Replacing residues in a minibinder against ferritin

The target is ferritin from Verrucomicrobiota.

Target sequence: MKITKKVSDLLNEQFYNELYAAHIYFAMSAALRHSPYQGMSKWMHIQAKEEIEHAMKIYEYLIERGVEFKTDSIKKPECDSCGSPLDMFKAAYAHEQKVTAQIEKICDAADEDKDRATSDFLAWFVKEQVEEESNTLKFVRGLEYAGDDKNLLIGVDKWAGSRAE

Starting binder: NERIEEIIKQAEKVLASLKKLVELIKKRAEAIAKGDGSGEEIGELLIQIFFQGLDLEENIEELEELLEQ

Computed backbone of the complex, before any changes:
């Protein structure tokens, strides 16, 4: 069962898109280490590790399909200050929407090629993106609800910090 | 038959989510009534109620989608 160059190139690019997502989450985690919100920092750190796992999942699939993997650079995230926790989770939500669109583009290419193996492989990522958009949006809503209320913000931070790997 | 099983499973999920929400509301009410809960504890419970409410809404939306198929 052969994979086309179009689909394999998109998957190789997606490996780097997932590493870029990891880098964004790490930058936010690092910024939060300078704040009272260590629970949210932990949440971002765990998410960064999960994005690396997503990249590795794509890499292993490419190897299974006999693709010659192409190495490239990893872009620096645009998040030197990252803003408030609300700003960070809004940016995370927006970025997850971009990742969803990237995955859907590969799905469309695999479907056009009738590449059932790739479509089946991507189904996991489609389901994962539903959860990742939902999770980040929930934090946006929770932080909007908390506003500037110190006790509610601590509550959101504790909620974030309860995350297990 | 398989469709009905999916609807029942999702309806049970909605029920479980609502029960959890009610438990959190009761827990917060008890903490307020005792007067020994810190503002932080009462605030944390309010946030848990808020997030549980979002979870319930999501589960209801999924049930509605199944019913419209």
């Amino acid at each position: 069962m052969k994979i086309t160059k179009k689909v394999s190139d998109l998957l190789n690019e997606q490996f780097y898109n997932e590493l870029y997502a990891a880098h964004i989450y790490f930058a936010m985690s690092a910024a939060l280490r300078h704040s009272p919100y260590q629970g949210m920092s932990k949440w971002m750190h765990i998410q960064a590790k999960e994005e690396i796992e997503h990249a590795m999942k794509i890499y292993e699939y490419l190897i299974e399909r006999g693709v010659e993997f192409k190495t490239d650079s990893i872009k620096k995230p645009e998040c030197d200050s990252c803003g408030s926790p609300l700003d960070m989770f809004k940016a995370a939500y927006a970025h997850e929407q971009k990742v969803t669109a990237q995955i859907e583009k590969i799905c469309d290419a695999a479907d056009e090629d009738k590449d059932r193996a790739t479509s089946d492989f991507l189904a996991w990522f489609v389901k994962e993106q539903v959860e990742e958009e939902s999770n980040t949006l929930k934090f946006v809503r929770g932080l909007e609800y908390a506003g500037d209320d110190k006790n509610l913000l601590i509550g959101v931070d504790k909620w974030a910090g309860s995350r297990a790997e | 038959n398989e469709r009905i099983e999916e609807i029942i499973k999702q309806a049970e999920k909605v029920l479980a989510s609502l029960k959890k929400l009610v438990e959190l509301i009761k827990k917060r009410a008890e903490a307020i009534a005792k007067g020994d809960g810190s503002g932080e504890e009462i605030g944390e419970l309010l946030i848990q109620i808020f997030f549980q409410g979002l979870d319930l809404e999501e589960n209801i939306e999924e049930l509605e989608e199944l019913l419209e198929q």

Every structure and effect described here is a model's prediction, with no binding measured.

The first variant combines F50Y, F51K, D55R and E58R in the binder's second helix, and it ranks far worse than the starting design. The model cannot place it reliably. Originally, binder F50 lies against the target's R141, G142 and Y145, F51 against its K138, G142 and W159, and E58 forms a salt bridge with its K138. Three new positive charges near that lysine may repel it. The starting design remains the parent.

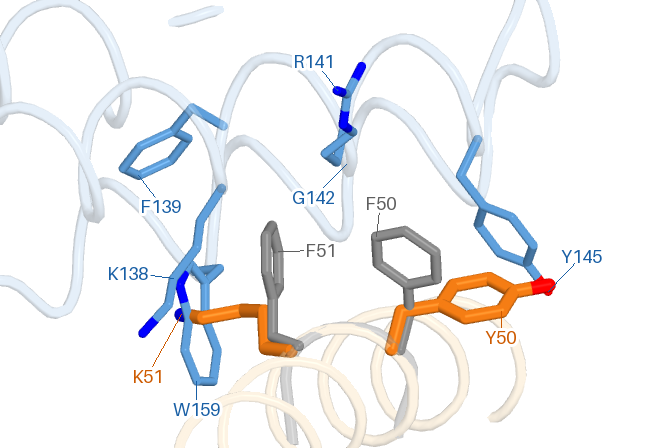
F50Y and F51K laid onto the parent's pose near target K138, G142, Y145 and W159, with old side chains gray, new ones orange and target residues blue. Dashes in these pictures mark polar contacts in a single prediction; the text follows the consensus of the predictions, so the two can differ.

Q52R alone is computed to be favorable. The glutamine has no consistent target contact, whereas the arginine rests on target W159, plausibly because its flat, charged end suits an aromatic ring. Elsewhere, binder F51 gains contact with target F139, and binder D55 and E57 form salt bridges with target K138 and R141, respectively. This variant becomes the parent.

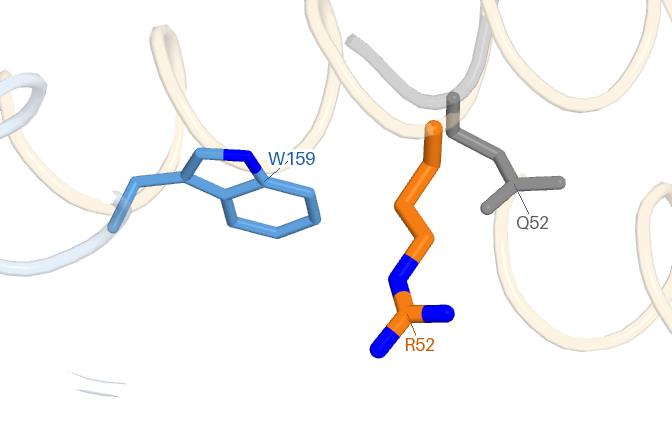
Q52R beside target W159.

L15I, in the first helix, ranks about level with the parent. Neither leucine nor its isomer keeps contact with ferritin, so the interface is probably indifferent to the swap. It is not kept.

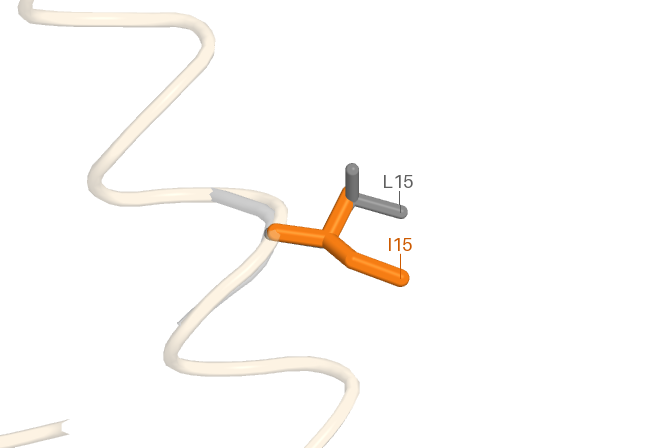
L15I, with no target residue close enough to draw.

With L46F, I47V, F51Q and L54M, the binder is far less likely to bind, by the model. No dependable pose emerges. In the parent, these four hydrophobic residues cover a stretch of the target that includes K138, G142, Y145, L152, V156 and W159. Reshaping them all and making one polar may spoil that fit, so the parent stays.

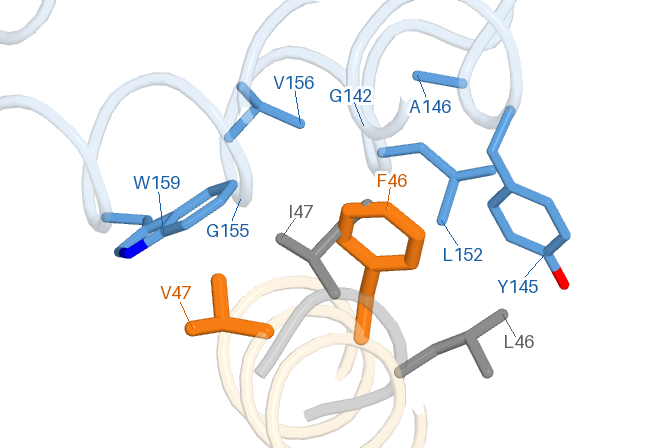
I47V and L46F near target Y145, L152, G155 and V156.

The single replacement D55Q ranks worse and is dropped. Glutamine reaches target W159 but gives up the aspartate's salt bridge with target K138, and the bridge from binder E57 to target R141 also disappears. Touching the tryptophan apparently does not make up for those losses.

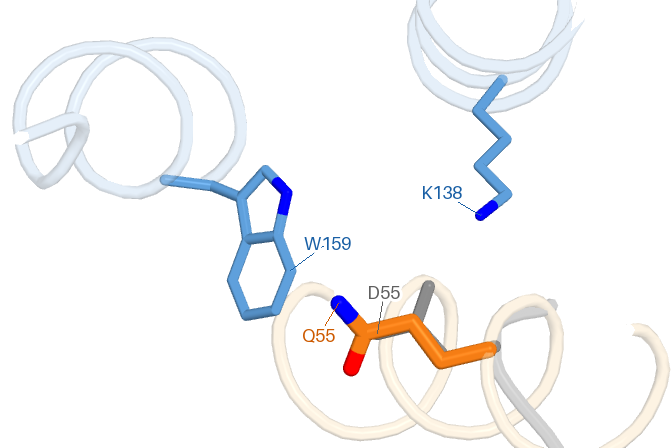
D55Q with target K138 and W159.

Together, E44D, L46K, F51M and I60V are computed to be unfavorable. Binder E44 lies against target G155 and K158 and pairs with the lysine's charge, while the shorter aspartate only grazes them. K46 keeps the leucine's contacts with target Y145 and L152, but M51 holds only target K138 and W159, losing F139, G142 and V156. Position 60 is off the interface. Thinner packing may explain the result, and the parent is unchanged.

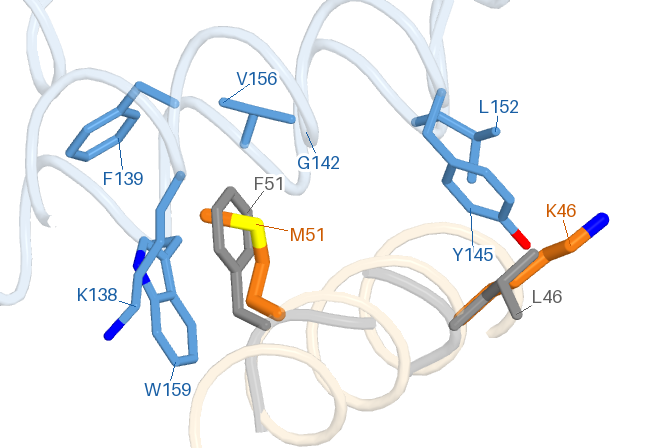
F51M and L46K near target K138, Y145, L152 and W159.

A variant with E40L, F51M, R52N and D55I is about as likely to bind as the parent, by the model. L40 adds target N151 to the existing contact with I154, and I55 trades the salt bridge for packing against target K138 and W159. Meanwhile, M51 covers less than the phenylalanine, N52 hardly reaches target W159, and binder Q48 loses that ring. Gains and losses may cancel, and none of the replacements is adopted here.

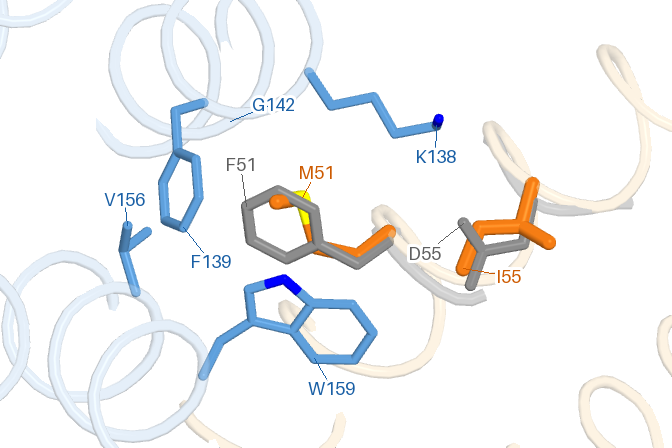
F51M and D55I near target K138 and W159.

The combination of E44T, L45I, L46K and F51M ranks better. T44 loses the salt bridge and only brushes target N151, G155 and K158, while position 45 stays clear of ferritin. K46 retains target L152 but not Y145, and M51 lies against target K138, F139, G142 and W159. These contacts do not explain the gain. L46K and F51M also appeared in a variant that ranked worse, so their company seems to matter. All four pass into the new parent.

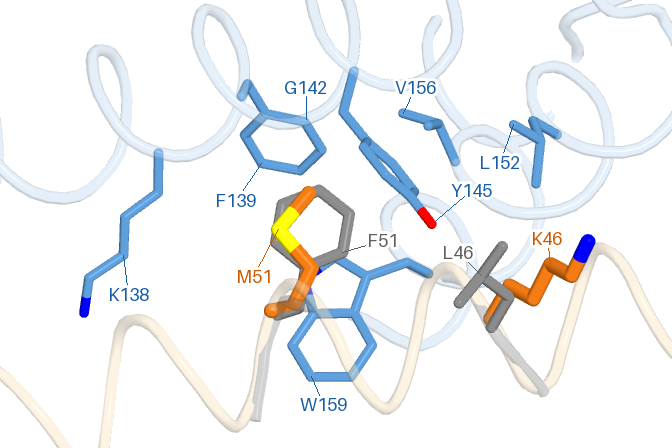
F51M and L46K near target K138, F139, G142, L152 and W159.

F50Y, M51F, R52T and D55A make the binder less likely to bind, by the model. Y50 keeps the phenylalanine's target partners, and F51 keeps those of methionine except target F139. The short T52 scarcely meets target W159, A55 cannot pair with target K138, and binder L54 loses target R141. Shortening 52 and 55 is a plausible cause, though neither change is isolated. The parent stands.

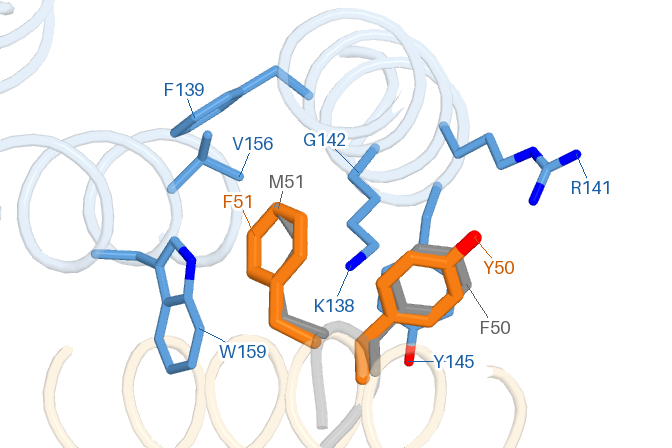
M51F and F50Y near target K138, R141, G142, Y145 and W159.

The set V22T, E40I, D55I and E68A is computed to be favorable. Positions 22 and 68 make no lasting target contact. I40 stays against target I154, now a pairing of two hydrophobic side chains, although a backbone hydrogen bond to target N151 is lost. I55 exchanges the salt bridge for packing on target K138 and W159, which the earlier glutamine and alanine did not achieve together. Binder T44 settles against target K158, while M51 loses target F139. Added nonpolar contact may drive the gain, but the credit belongs to the set, which is carried forward as the parent.

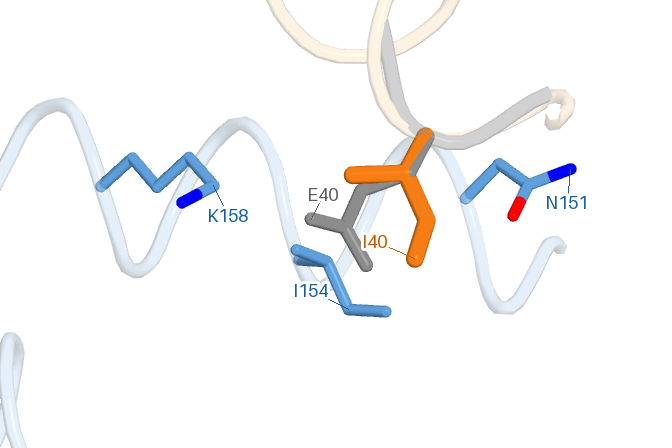
E40I near target N151, I154 and K158.

A variant carrying K46Y, F50M, L54F and E58Q ranks far worse and is discarded. Its position on ferritin is uncertain. It removes the binder's ring from target R141, G142 and Y145, and enlarges the residues that meet target L152 and K138. It also neutralizes binder E58, which in the parent bridges to target K138 and hydrogen bonds to S134. Any of these changes could unseat the helix.

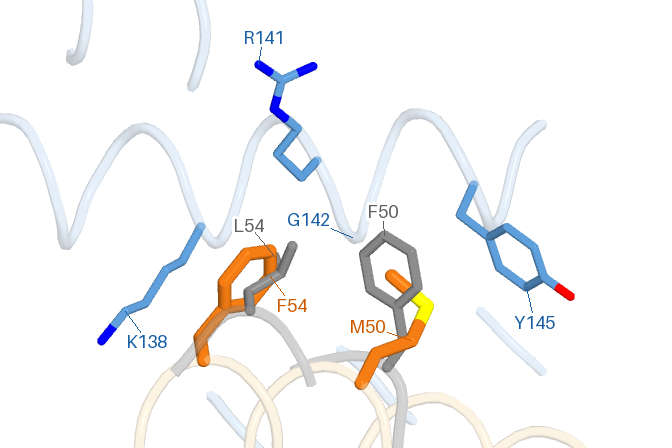
F50M and L54F near target K138, R141, G142 and Y145.

By the model, L15I, D36E, T44D and R52N leave the binder less likely to bind. Position 15 and loop position 36 remain out of contact. D44 adds a salt bridge to the threonine's packing on target K158, but N52 nearly loses target W159. The new charge pair evidently does not rescue the set, perhaps because the arginine's contact matters more here. The parent is retained.

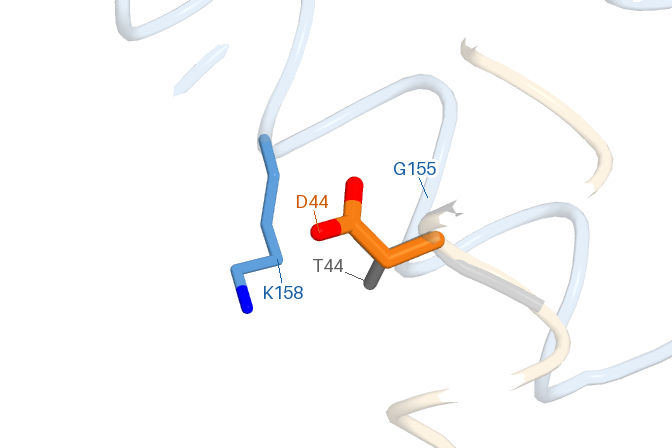
T44D beside target G155 and K158.

G39S, I47L, F50Y and R52K are computed to be strongly unfavorable, so the parent stays. The model settles on no trustworthy arrangement. In the parent, G39 skims target N151, I47 fits against target Y145, L152, G155 and V156, F50 lies over target G142, and R52 meets target W159. Target glycines let the binder approach closely, which may leave little tolerance even for these conservative replacements.

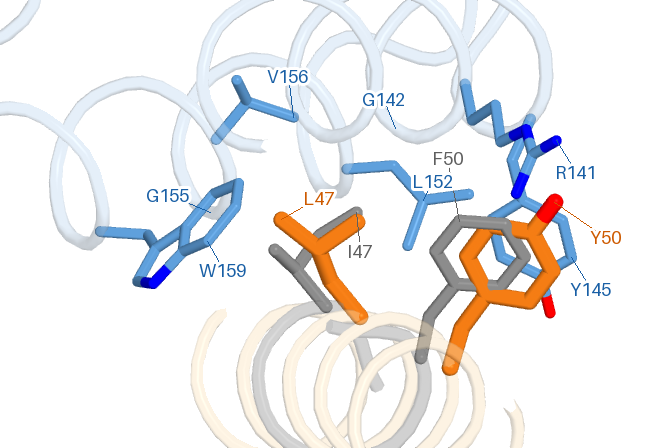
I47L and F50Y near target G142, Y145, L152, G155 and V156.

With T44Y, K46R, I47V and R52D, the design ranks worse. Y44 extends from target K158 to G155 and W159, R46 keeps target L152, and V47 trades target Y145 for W159. Binder M51 gains target G142. However, D52 leaves the interface, and binder Q48 and I55 both lose target W159. The new contacts with this tryptophan seem a poor substitute for the old ones, and the variant is set aside.

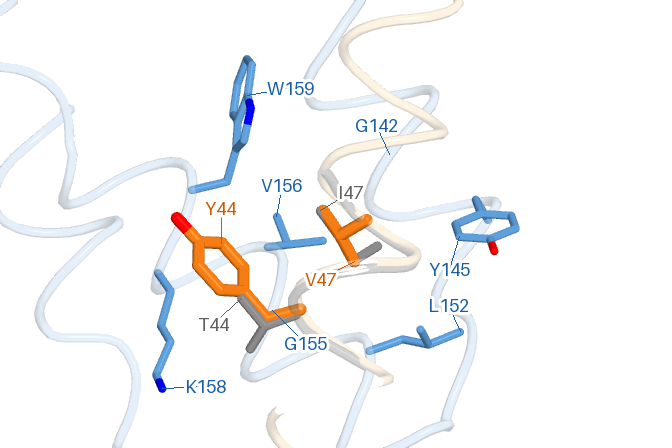
I47V and T44Y near target Y145, G155, K158 and W159.

The variant with Q48K, R52L, L54Y and I55D is much less likely to bind, by the model. K48 still touches target W159, but L52 and D55 do not. Y54 keeps the leucine's partners, target K138 and R141. D55 forms a salt bridge with target K138 while binder E58 loses its own, so the bridge merely moves. Reduced cover on the tryptophan and extra bulk at 54 may both contribute. The parent is unchanged.

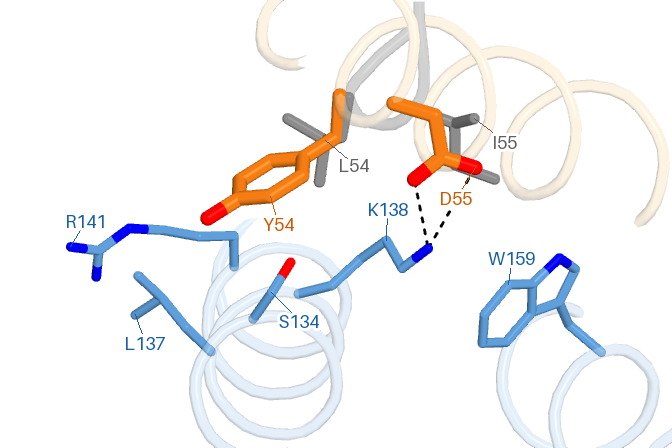
L54Y and I55D near target K138, R141 and W159.

Q48F, M51Y, R52L and I55Y together rank far worse and are not kept. The model offers no reliable complex. All four original side chains touch target W159, so introducing three aromatic rings may overcrowd that spot, while the arginine is lost as well.

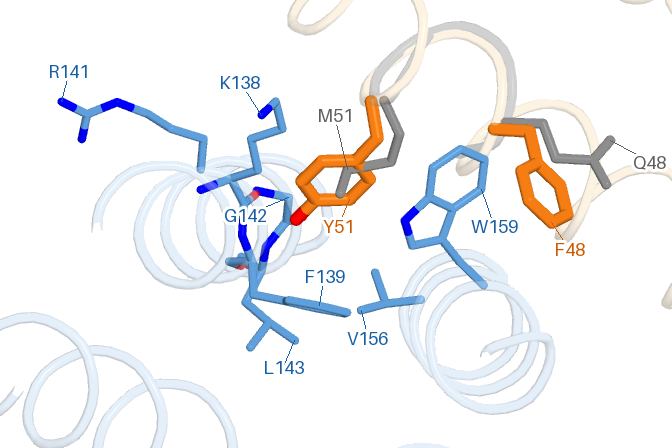
M51Y and Q48F laid onto the parent's pose near target K138, G142, V156 and W159.

L15I, tried on the current parent, is computed to be roughly neutral. As before, neither side chain engages ferritin, and the leucine stays.

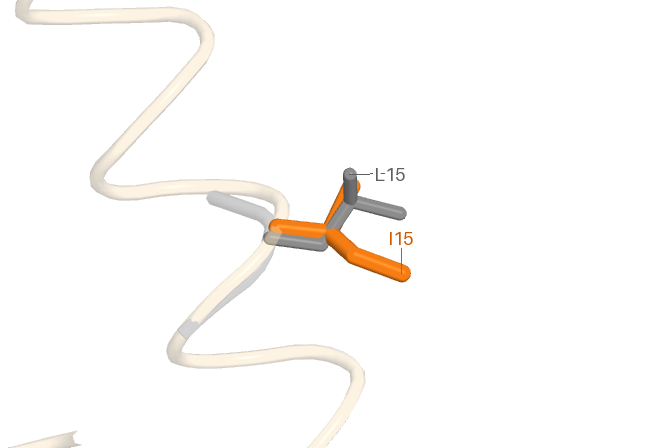
L15I, with no target residue near enough to be shown.

The best design overall carries V22T, E40I, E44T, L45I, L46K, F51M, Q52R, D55I and E68A. It ranks far better than the starting binder, and its predicted interface is a confident one.

Final binder: NERIEEIIKQAEKVLASLKKLTELIKKRAEAIAKGDGSGIEIGTIKIQIFMRGLILEENIEELEELLAQ

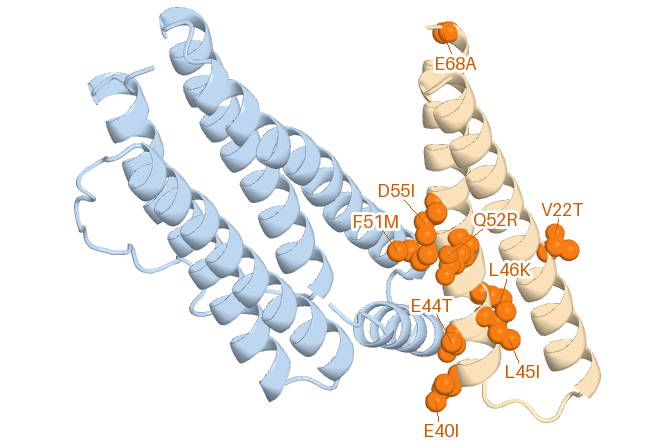
The final complex, with the target pale blue, the binder pale orange and side chains that differ from the start as orange spheres.

For this target, the predictions favor a helix with a closely fitted hydrophobic center. Binder I47 covers target Y145, L152, G155 and V156, F50 covers target R141, G142 and Y145, and L54 meets target K138 and R141. Every variant that altered one of these three ranked lower, although always alongside other replacements. Isoleucine, phenylalanine and leucine are therefore the safest choices there.

Around target W159, the predictions favor binder Q48, M51, R52 and I55. Arginine at 52 has the clearest support, having helped on its own. Position 51 accepts methionine or phenylalanine, and position 55 appears to need a side chain that engages target K138, by packing as isoleucine does or by charge as aspartate does. Binder E58 adds an acid for target K138 and a hydrogen bond to S134. At the other end, the preferred design sets a hydrophobic I40 against target I154, a small T44 against target K158, and the long K46 against target L152, with no need for a salt bridge at 44.

The predictions argue against clustering positive charges near target K138, crowding target W159 with aromatic rings, putting polar residues at binder position 51, and reshaping several central side chains at once.